Designing a nanobody against a PH domain-containing protein

The target is a PH domain-containing protein from Intramacronucleata.

Target sequence: MIMKEGWIFKRSRYLQQWKKRYAVLTKDHLLTFREKGTYINPTEAIKMDVCSTVKSSDDEINKEFSFKLDIAGTTFFFYAESYEEKEGWIGALGRSMIKPSIMIDEAFDNEYM

Starting nanobody, numbered sequentially like the target: QVKLQESGGGLVQPGGSLRLSCASSVPLDDLTHLGWYRQAPGKQRELVAGILVKEITQYADSVKGRFTISRDDAKNTVFLQMNSLTTEDTAVYYCNALTLRGDRSVDYWGQGTQVTVSS

The two are predicted to dock like this:
């Protein structure tokens, strides 16, 4: 199931160049591609269960509408075409890093503990 | 080094079924994309079916509804169930695995298994 998808810019790891990528957020992964709709040649496959933080990076890297995704030992940087898209991606990524049972405010476990 | 070994090919009549298997020397979770390609005589190799990160499955239009890709992680094996076969499905079928190193991909290929559909 695809939770969010769209074109975005991703900074390359070695040359730190901005590359346009088609991003696809599934239940468990953030995937990036050179082309929309093929799903067979990803340029990145990031497991969301090993991500620690997602947040704005505009001031950190001096890039408007940017955000970062922290994984042990690695940080990925992205930017969106607008503030609204940036916020949408941060929200979607943040939700995918939190398991549904942890996010349930009415969870029975809280009432029993 | 990833090694892939296909099996299950053979001769079958039109309308018949075959199941291909691909054994991997490494756990399937180490592999980002797992796929089946085929190459008929005089034609280019084409993707038949693929699984990306256990979550996205792709099929060639010519095989949708007839072929099913699946994986058994405990056996490090990928399968291709092929139903309602026609002579147009005659080809060498190759197992393929893809890993990512940074933002570069590395492909691994099996030796291939022949599927022949003839009356």
């Amino acid at each position: 199931m695809i939770m969010k998808e769209g074109w975005i810019f991703k900074r390359s790891r070695y040359l730190q160049q901005w590359k346009k990528r088609y991003a696809v957020l599934t239940k468990d992964h953030l995937l990036t591609f050179r082309e929309k709709g093929t799903y067979i040649n990803p340029t990145e496959a990031i497991k969301m269960d090993v991500c620690s933080t997602v947040k704005s990076s505009d001031d950190e890297i001096n890039k408007e509408f940017s955000f970062k995704l922290d994984i042990a030992g690695t940080t990925f940087f992205f930017y969106a075409e607008s503030y609204e898209e940036k916020e949408g991606w941060i929200g979607a990524l943040g939700r995918s890093m939190i398991k549904p049972s942890i996010m349930i405010d009415e969870a029975f476990d809280n009432e029993y503990m | 080094q990833v090694k892939l070994q296909e099996s299950g090919g053979g001769l079958v009549q039109p309308g018949g079924s075959l199941r291909l298997s691909c054994a991997s020397s490494v756990p399937l979770d180490d592999l980002t994309h797992l796929g089946w390609y085929r190459q008929a005589p005089g034609k280019q190799r084409e993707l038949v079916a693929g699984i990306l990160v256990k979550e996205i499955t792709q099929y060639a239009d010519s095989v949708k509804g007839r072929f099913t890709i699946s994986r058994d992680d405990a056996k490090n094996t990928v399968f291709l169930q092929m139903n309602s076969l026609t002579t147009e499905d005659t080809a060498v079928y190759y197992c393929n695995a893809l890993t990512l190193r940074g933002d570069r991909s590395v492909d691994y290929w099996g030796q291939g298994t022949q599927v022949t559909v003839s009356s």

Every structure and outcome below is a computed prediction of how the two proteins meet, and none is a laboratory measurement.

Trial 1 makes the substitutions Ile56→Met + Gln58→Met in the nanobody's CDR2 loop, and the calculation strongly disfavors them. In the starting design, the first incumbent, Ile56 rests against target Thr26 and Tyr39, while Gln58 hydrogen-bonds to the backbone of target Thr38 and touches Tyr39 and Ile40. The variant cannot be placed reliably on the target. Methionine cannot donate glutamine's hydrogen bond and is more flexible than isoleucine, so either change could be responsible.

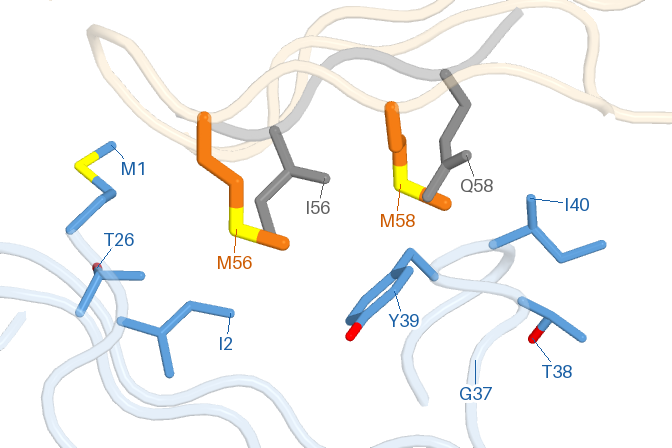
Ile56→Met + Gln58→Met near target Thr26, Thr38, Tyr39 and Ile40, with old side chains in gray, new ones in orange and target residues in blue. Only one of the repeated predictions is pictured each time, with dashes for its possible hydrogen bonds; the text follows the consensus of the predictions, so the two can differ.

Trial 2, Leu52→Val + Leu100→Pro, is heavily disfavored. Leu52, in CDR2, sits against a hydrophobic patch formed by target Phe33, Tyr39 and Pro42, and Leu100, in CDR3, covers target Pro42, Glu44 and Ala45. No dependable complex emerges after the change. Valine may be too short to fill the patch, and proline may distort CDR3 by restricting its backbone.

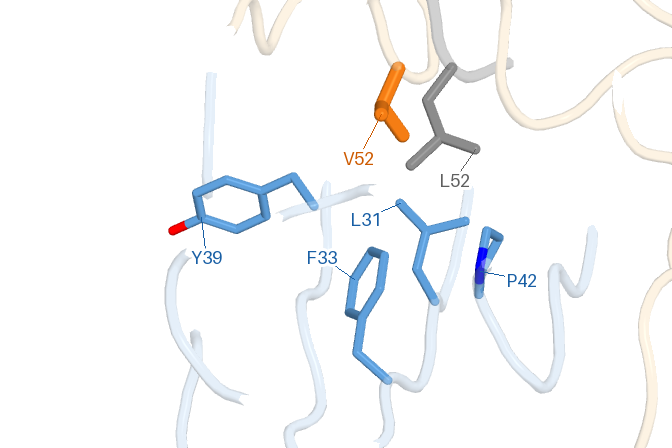
Leu52→Val beside target Leu31, Phe33, Tyr39 and Pro42.

In trial 3, the calculation disfavors Val53→Ile. Both side chains reach from CDR2 to the target's strand residues His29 and Leu31, and the variant even gains a salt bridge from its Asp103 to target Arg13. The contacts do not explain the setback, although the extra carbon may fit less comfortably here.

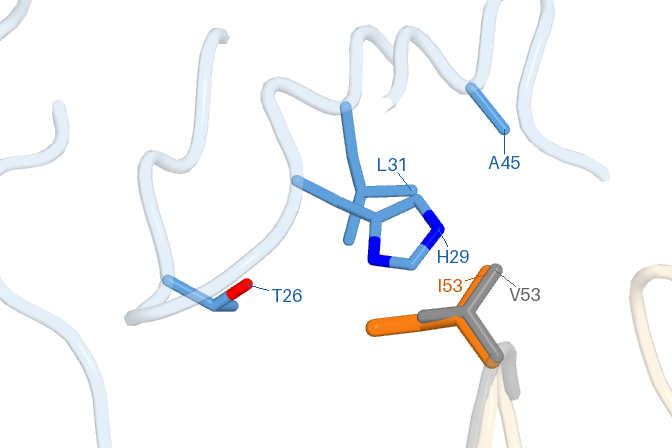
Val53→Ile beside target His29 and Leu31.

Trial 4 combines Ile56→Leu + Thr57→Ile + Gly102→Arg and comes out about level with the incumbent, which is retained. Leu56 meets target Thr26 and Tyr39 as isoleucine did, and position 57 makes no lasting contact in either form. In CDR3, Gly102 only grazed target Arg13, Thr43 and Glu44, whereas arginine lies against target Tyr14. That new contact brings the combination no net advantage.

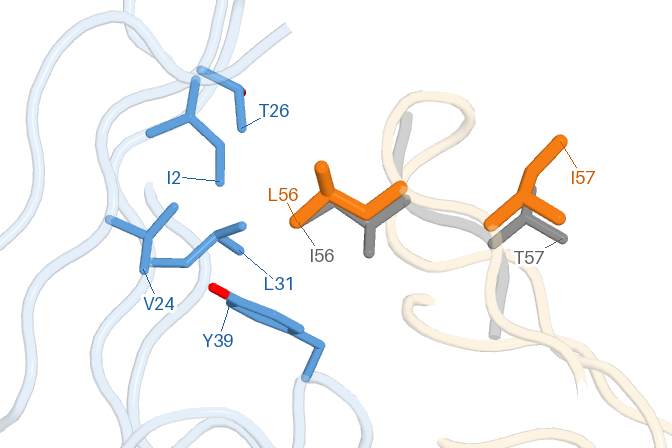
Ile56→Leu + Thr57→Ile near target Thr26, Leu31 and Tyr39.

Trial 5, Arg104→Asp + Asp107→Asn, is favored by the calculation and becomes the incumbent. Neither arginine nor aspartate at CDR3 position 104 holds a contact, and Asn107 merely brushes target Asn41, which Asp107 did not steadily reach. Elsewhere, nanobody Leu98 now settles against target Asn41 and Pro42, while nanobody Asp103 approaches the like-charged target Glu44. The benefit may be indirect, with redistributed charge helping to seat CDR3, and neither substitution can be credited alone.

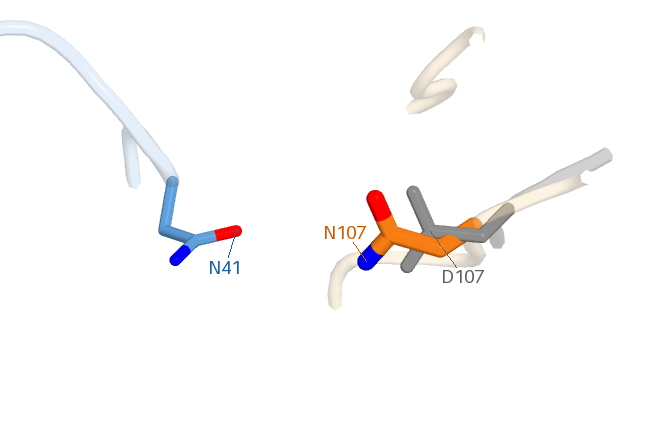
Asp107→Asn beside target Asn41.

With Ser105→Phe, trial 6 is disfavored by a wide margin. The small CDR3 serine only skims target Asn41 and Pro42, yet replacing it leaves the nanobody without a reliable position on the target. An aromatic ring probably needs more room than this spot allows. A lightly contacting residue is not necessarily free to change.

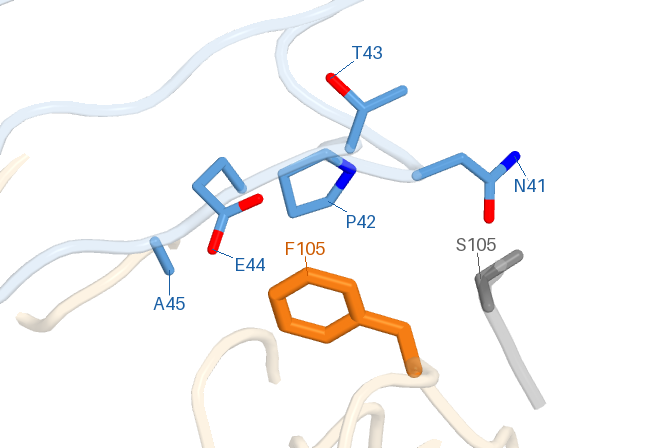
Ser105→Phe beside target Asn41, Pro42 and Thr43.

The calculation is essentially indifferent to Glu55→Tyr in trial 7, so the incumbent stands. Glu55, in CDR2, hydrogen-bonds to target Thr26 and His29 and to the backbone of Lys27 and Asp28, despite lying near the negative charge of Asp28. Tyrosine keeps the bonds to Thr26 and His29, leans on Asp28 and His29 and removes the repulsion, but gives up the backbone bonds. Nanobody Asp104 gains a salt bridge to target Arg34, while Leu52 loses target Leu31 and Ile56 loses target Tyr39. These gains and losses appear to cancel.

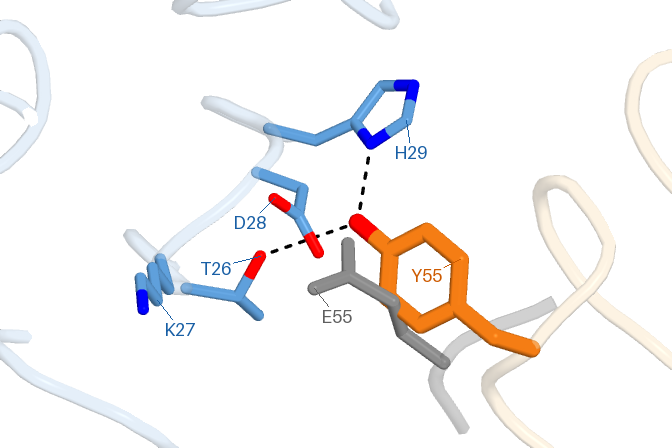
Glu55→Tyr beside target Thr26, Lys27, Asp28 and His29.

Trial 8 tests His33→Phe in CDR1, which the calculation favors, and the substitution is carried forward. Both rings lie against target Ile40, but phenylalanine is less polar and plausibly a better partner for an aliphatic side chain. Nanobody Gln58 also adjusts, exchanging its packing contact with target Tyr39 for a hydrogen bond to that residue's backbone.

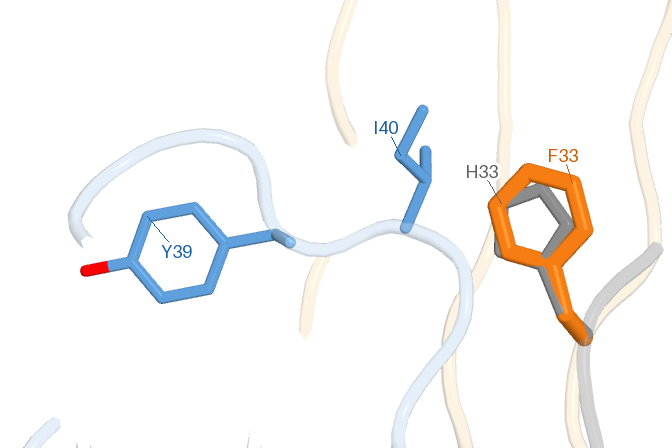
His33→Phe beside target Tyr39 and Ile40.

Trial 9, Val53→Thr + Gly102→Asp + Asp103→Glu, is disfavored. Thr53 still reaches target His29 but loses Leu31, a poorer partner for a hydroxyl group. Asp102 gives up the backbone hydrogen bond that glycine made to target Arg13. Glu103 preserves the salt bridge to target Lys10 and the contact with Ser12, but not aspartate's bond to the Arg13 backbone. The loss of hydrophobic contact and the loosened hold on Arg13 are both possible causes.

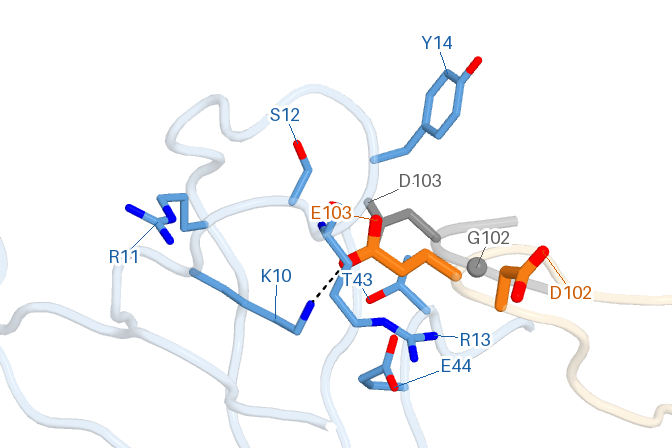
Gly102→Asp + Asp103→Glu near target Lys10, Ser12, Arg13 and Glu44.

In trial 10, Ile56→Leu + Gln58→Gly is strongly disfavored. Leu56 retains target Thr26 but loses Tyr39, and glycine has no side chain to replace the bonds from Gln58 to the backbone of target Thr38 and Tyr39. Nanobody Leu52 also loses Tyr39, and Asn107 loses a hydrogen bond it has formed with target Asn41. Since Leu56 was tolerated in the trial 4 combination, removal of the glutamine is the likelier cause.

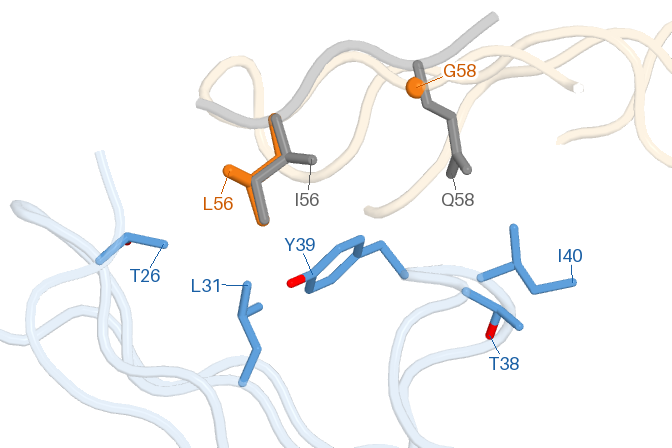
Ile56→Leu + Gln58→Gly near target Thr26, Thr38 and Tyr39.

Trial 11 introduces Glu55→Tyr + Leu98→Phe + Leu100→Tyr, and the calculation goes heavily against it. In the incumbent, Leu98 touches target Asn41 and Pro42, and Leu100 lies along Pro42 to Ala45. The variant has no trustworthy binding arrangement. Tyr55 alone was neutral on an earlier incumbent, so suspicion falls on the aromatic rings in CDR3, which may crowd this stretch of the target.

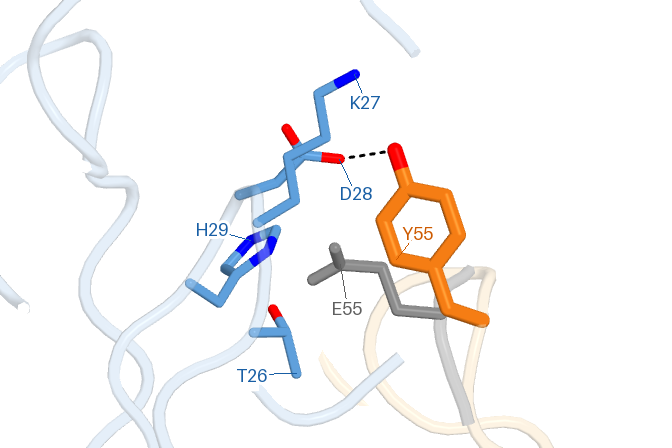
Glu55→Tyr beside target Thr26, Lys27, Asp28 and His29.

Glu55→Gly + Ile56→Phe + Leu100→Phe, in trial 12, is also greatly disfavored, and the model cannot settle on a complex. Glycine removes the side chain that bonded to the target from Thr26 to His29. The phenylalanines put rigid rings where aliphatic chains met target Thr26 and Tyr39, and Pro42 to Ala45. Lost bonds and added bulk cannot be separated here.

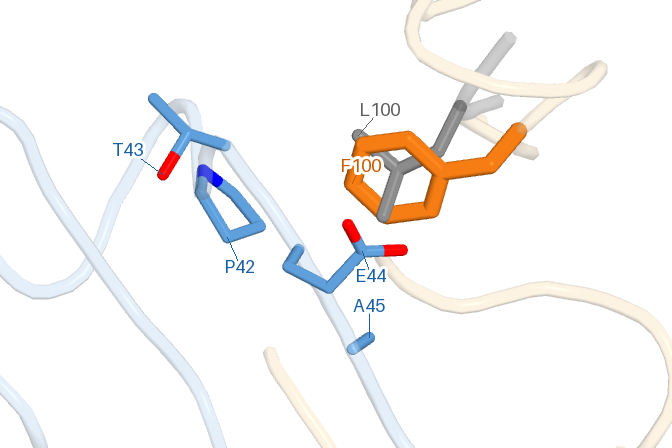
Leu100→Phe beside target Pro42, Thr43, Glu44 and Ala45.

Trial 13, Ser105→Tyr, is disfavored by a large margin. Where serine lightly touched target Asn41 and Pro42, tyrosine hydrogen-bonds to the backbone of Ala45, but the nanobody shifts on the target. Its Leu98 loses target Asn41, and its Leu100 loses target Pro42 and Thr43. Together with trial 6, this suggests that a ring at position 105 displaces more useful contacts than it supplies.

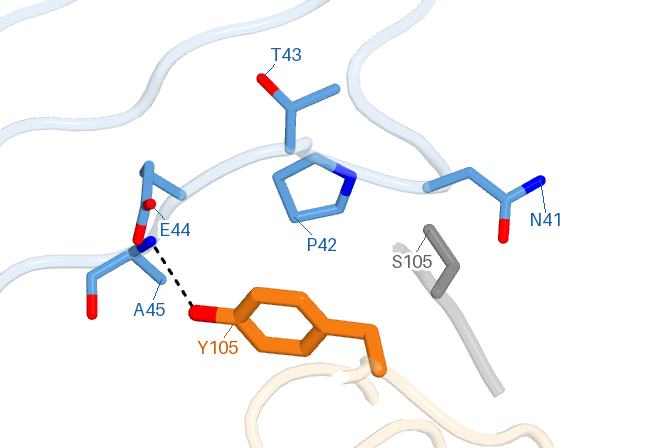
Ser105→Tyr beside target Asn41, Pro42 and Ala45.

The calculation disfavors trial 14, Glu55→Asp + Ser105→Glu. Aspartate has the charge of glutamate but is one carbon shorter, and it holds none of the bonds to the target from Thr26 to His29. Glu105 gains a salt bridge to target Arg34. Nanobody Thr32 and framework Leu47 pick up target Pro42 and Ile40, respectively, but Ile56 loses target Thr26, Leu98 loses target Asn41, and Gln58 touches target Tyr39 without bonding to its backbone. Reach, rather than charge, seems to matter at position 55.

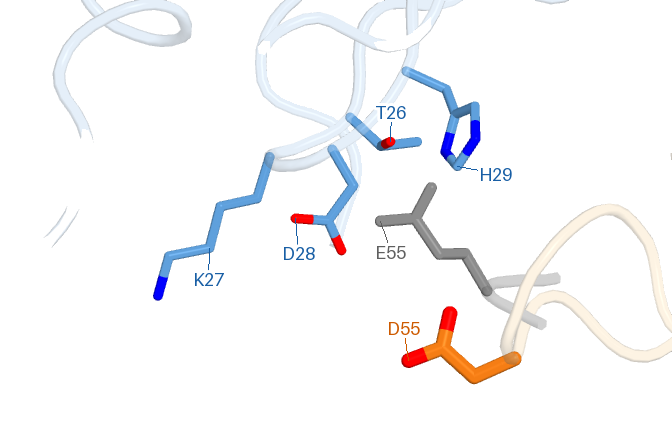
Glu55→Asp beside target Thr26, Lys27, Asp28 and His29.

Trial 15, Leu52→Asp + Val53→Glu + Gln58→Glu, is severely disfavored and yields no credible complex. Leu52 and Val53 had covered target His29, Leu31, Phe33, Tyr39 and Pro42, a largely nonpolar surface where burying carboxylates is likely to be costly. Glutamate at position 58 also lacks the amide group with which glutamine can donate hydrogen bonds to the target backbone at Thr38 and Tyr39.

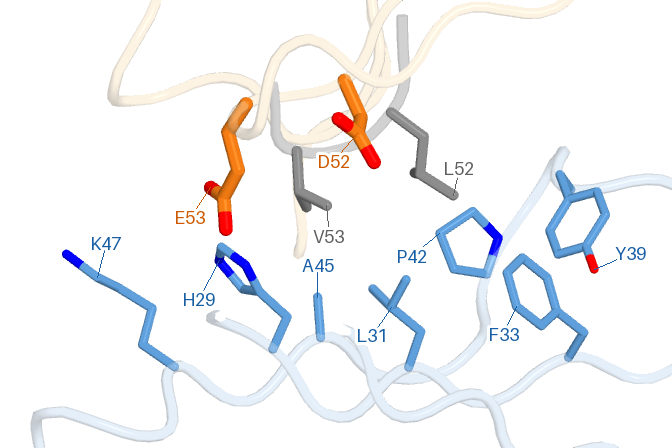
Leu52→Asp + Val53→Glu, laid onto the earlier design's pose, near target His29, Leu31, Phe33 and Tyr39.

In trial 16, Phe33→Met + Glu55→Asp + Ser105→Thr is strongly disfavored. Met33 still meets target Ile40 and Thr105 only grazes target Pro42, while Asp55 again makes no lasting contact. Nanobody Gln58 loses its bonds to the target backbone and Leu100 loses target Pro42. New contacts from nanobody Leu47, Gln58 and Asp103 to target Ile40, Tyr39 and Arg13, respectively, evidently fail to compensate. Asp55 may again contribute, but it does not by itself explain the larger penalty.

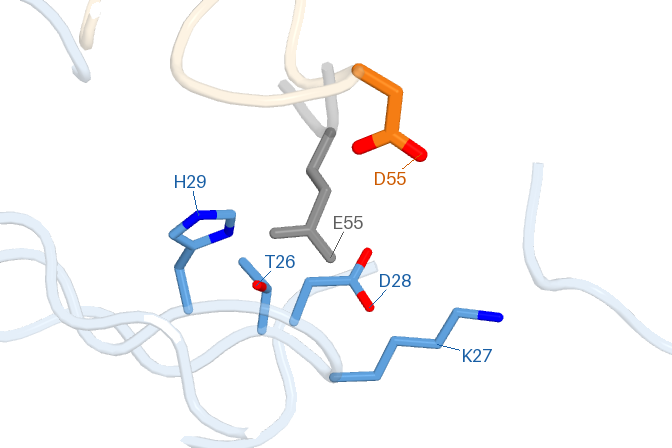
Glu55→Asp beside target Thr26, Lys27, Asp28 and His29.

Trial 17, Leu98→Ala + Leu100→Ile + Asp103→Glu, is strongly favored and becomes the incumbent. Ala98 relinquishes target Asn41 and Pro42, while Ile100 covers Pro42 to Ala45 as leucine did. Glu103 keeps the salt bridge to target Lys10 and the contact with Ser12, remains near Glu44, and lies against Arg13 instead of bonding to its backbone. The contacts alone do not account for so large a gain. Less bulk at position 98 and a β-branched residue at 100 may let CDR3 seat more closely, but no substitution is isolated, and Glu103 also appeared in the disfavored trial 9.

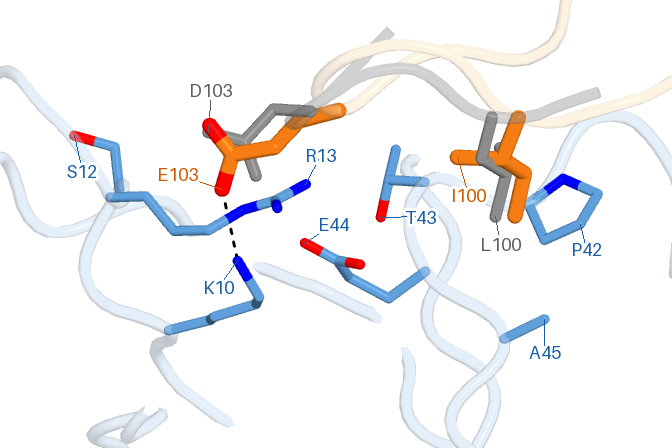
Leu100→Ile + Asp103→Glu near target Lys10, Ser12, Arg13 and Pro42 to Ala45.

The calculation strongly disfavors Val53→Ile + Glu55→Leu + Gln58→Asp in trial 18. Ile53 keeps target His29 and Leu31, though it was unfavorable alone in trial 3. Leu55 touches target Thr26 but cannot hydrogen-bond through its side chain, and the short Asp58 only skims target Thr38, abandoning glutamine's backbone bonds. Nanobody Ile56 also loses Thr26. CDR2 appears to have lost both of its polar anchors.

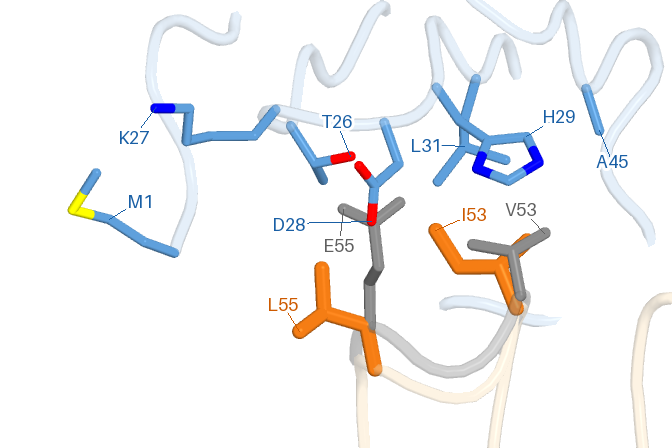
Val53→Ile + Glu55→Leu near target Thr26, Asp28, His29 and Leu31.

Trial 19, Leu52→Phe + Glu55→Gly + Ser105→Tyr, is heavily disfavored, with no reliable placement of the nanobody. Phenylalanine may overfill the patch that Leu52 occupies, and glycine removes the hydrogen bonds of Glu55. In this incumbent, Ser105 lies against target Asn41 and bonds to the backbone of Pro42, a close fit that tyrosine probably disrupts, as trial 13 would suggest.

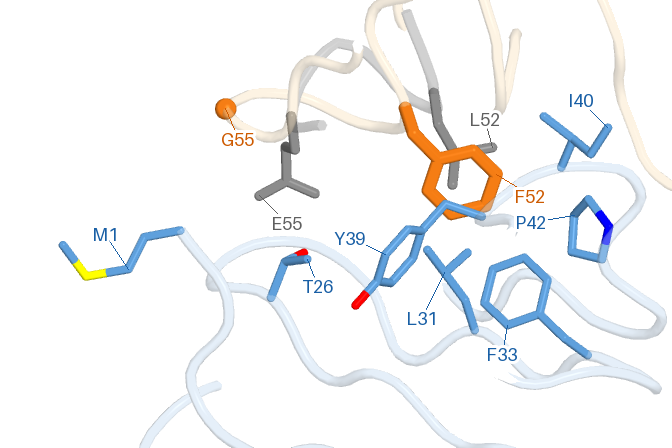
Leu52→Phe + Glu55→Gly near target Thr26, Leu31, Phe33 and Tyr39.

The best design overall is that of trial 17, which carries His33→Phe + Leu98→Ala + Leu100→Ile + Asp103→Glu + Arg104→Asp + Asp107→Asn. The calculation favors it greatly over the starting nanobody and predicts its interface with confidence.

Final sequence: QVKLQESGGGLVQPGGSLRLSCASSVPLDDLTFLGWYRQAPGKQRELVAGILVKEITQYADSVKGRFTISRDDAKNTVFLQMNSLTTEDTAVYYCNAATIRGEDSVNYWGQGTQVTVSS

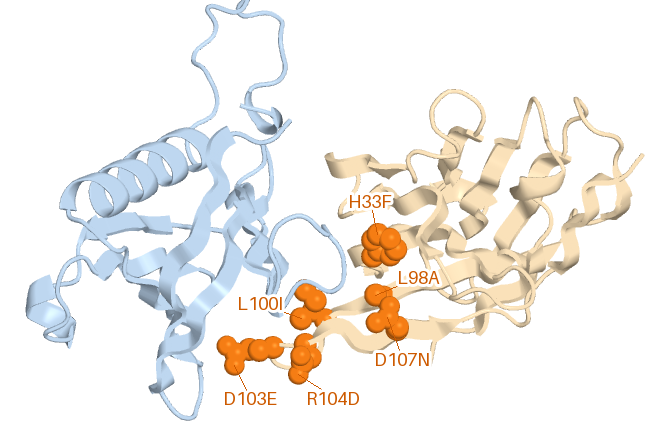
The final complex, with the target in pale blue, the nanobody in pale orange and the side chains that differ from the start as orange spheres.

Against this target, the predictions favor a hydrophobic center of closely fitted side chains. Nanobody Leu52 covers target Leu31, Phe33, Tyr39 and Pro42, with the small Val53 against His29 and Leu31. Isoleucine, or perhaps leucine, at position 56 meets target Thr26 and Tyr39. The nanobody's own Phe33 suits target Ile40, and an aliphatic residue at position 100, isoleucine in the best design, lies along target Pro42 to Ala45, with a small alanine at position 98.

Around this center, the predictions favor polar groups with the right reach. Position 55 needs a long hydrogen-bonding side chain, glutamate or tyrosine, for target Thr26 and His29, and Gln58 anchors the target backbone at Thr38 and Tyr39. In CDR3, acidic residues at 103 and 104 pair with target Lys10 and Arg34, Gly102 bonds through its backbone to target Arg13, and Ser105 and Asn107 hold target Pro42 and Asn41.

The clearest things to avoid are aromatic rings at position 105 and isoleucine at 53. On the less direct evidence of combined substitutions, the predictions also disfavor charges at 52 and 53, a smaller or larger residue at 52, short or nonpolar residues at 55, replacement of Gln58, rings at 98 or 100, and proline at 100.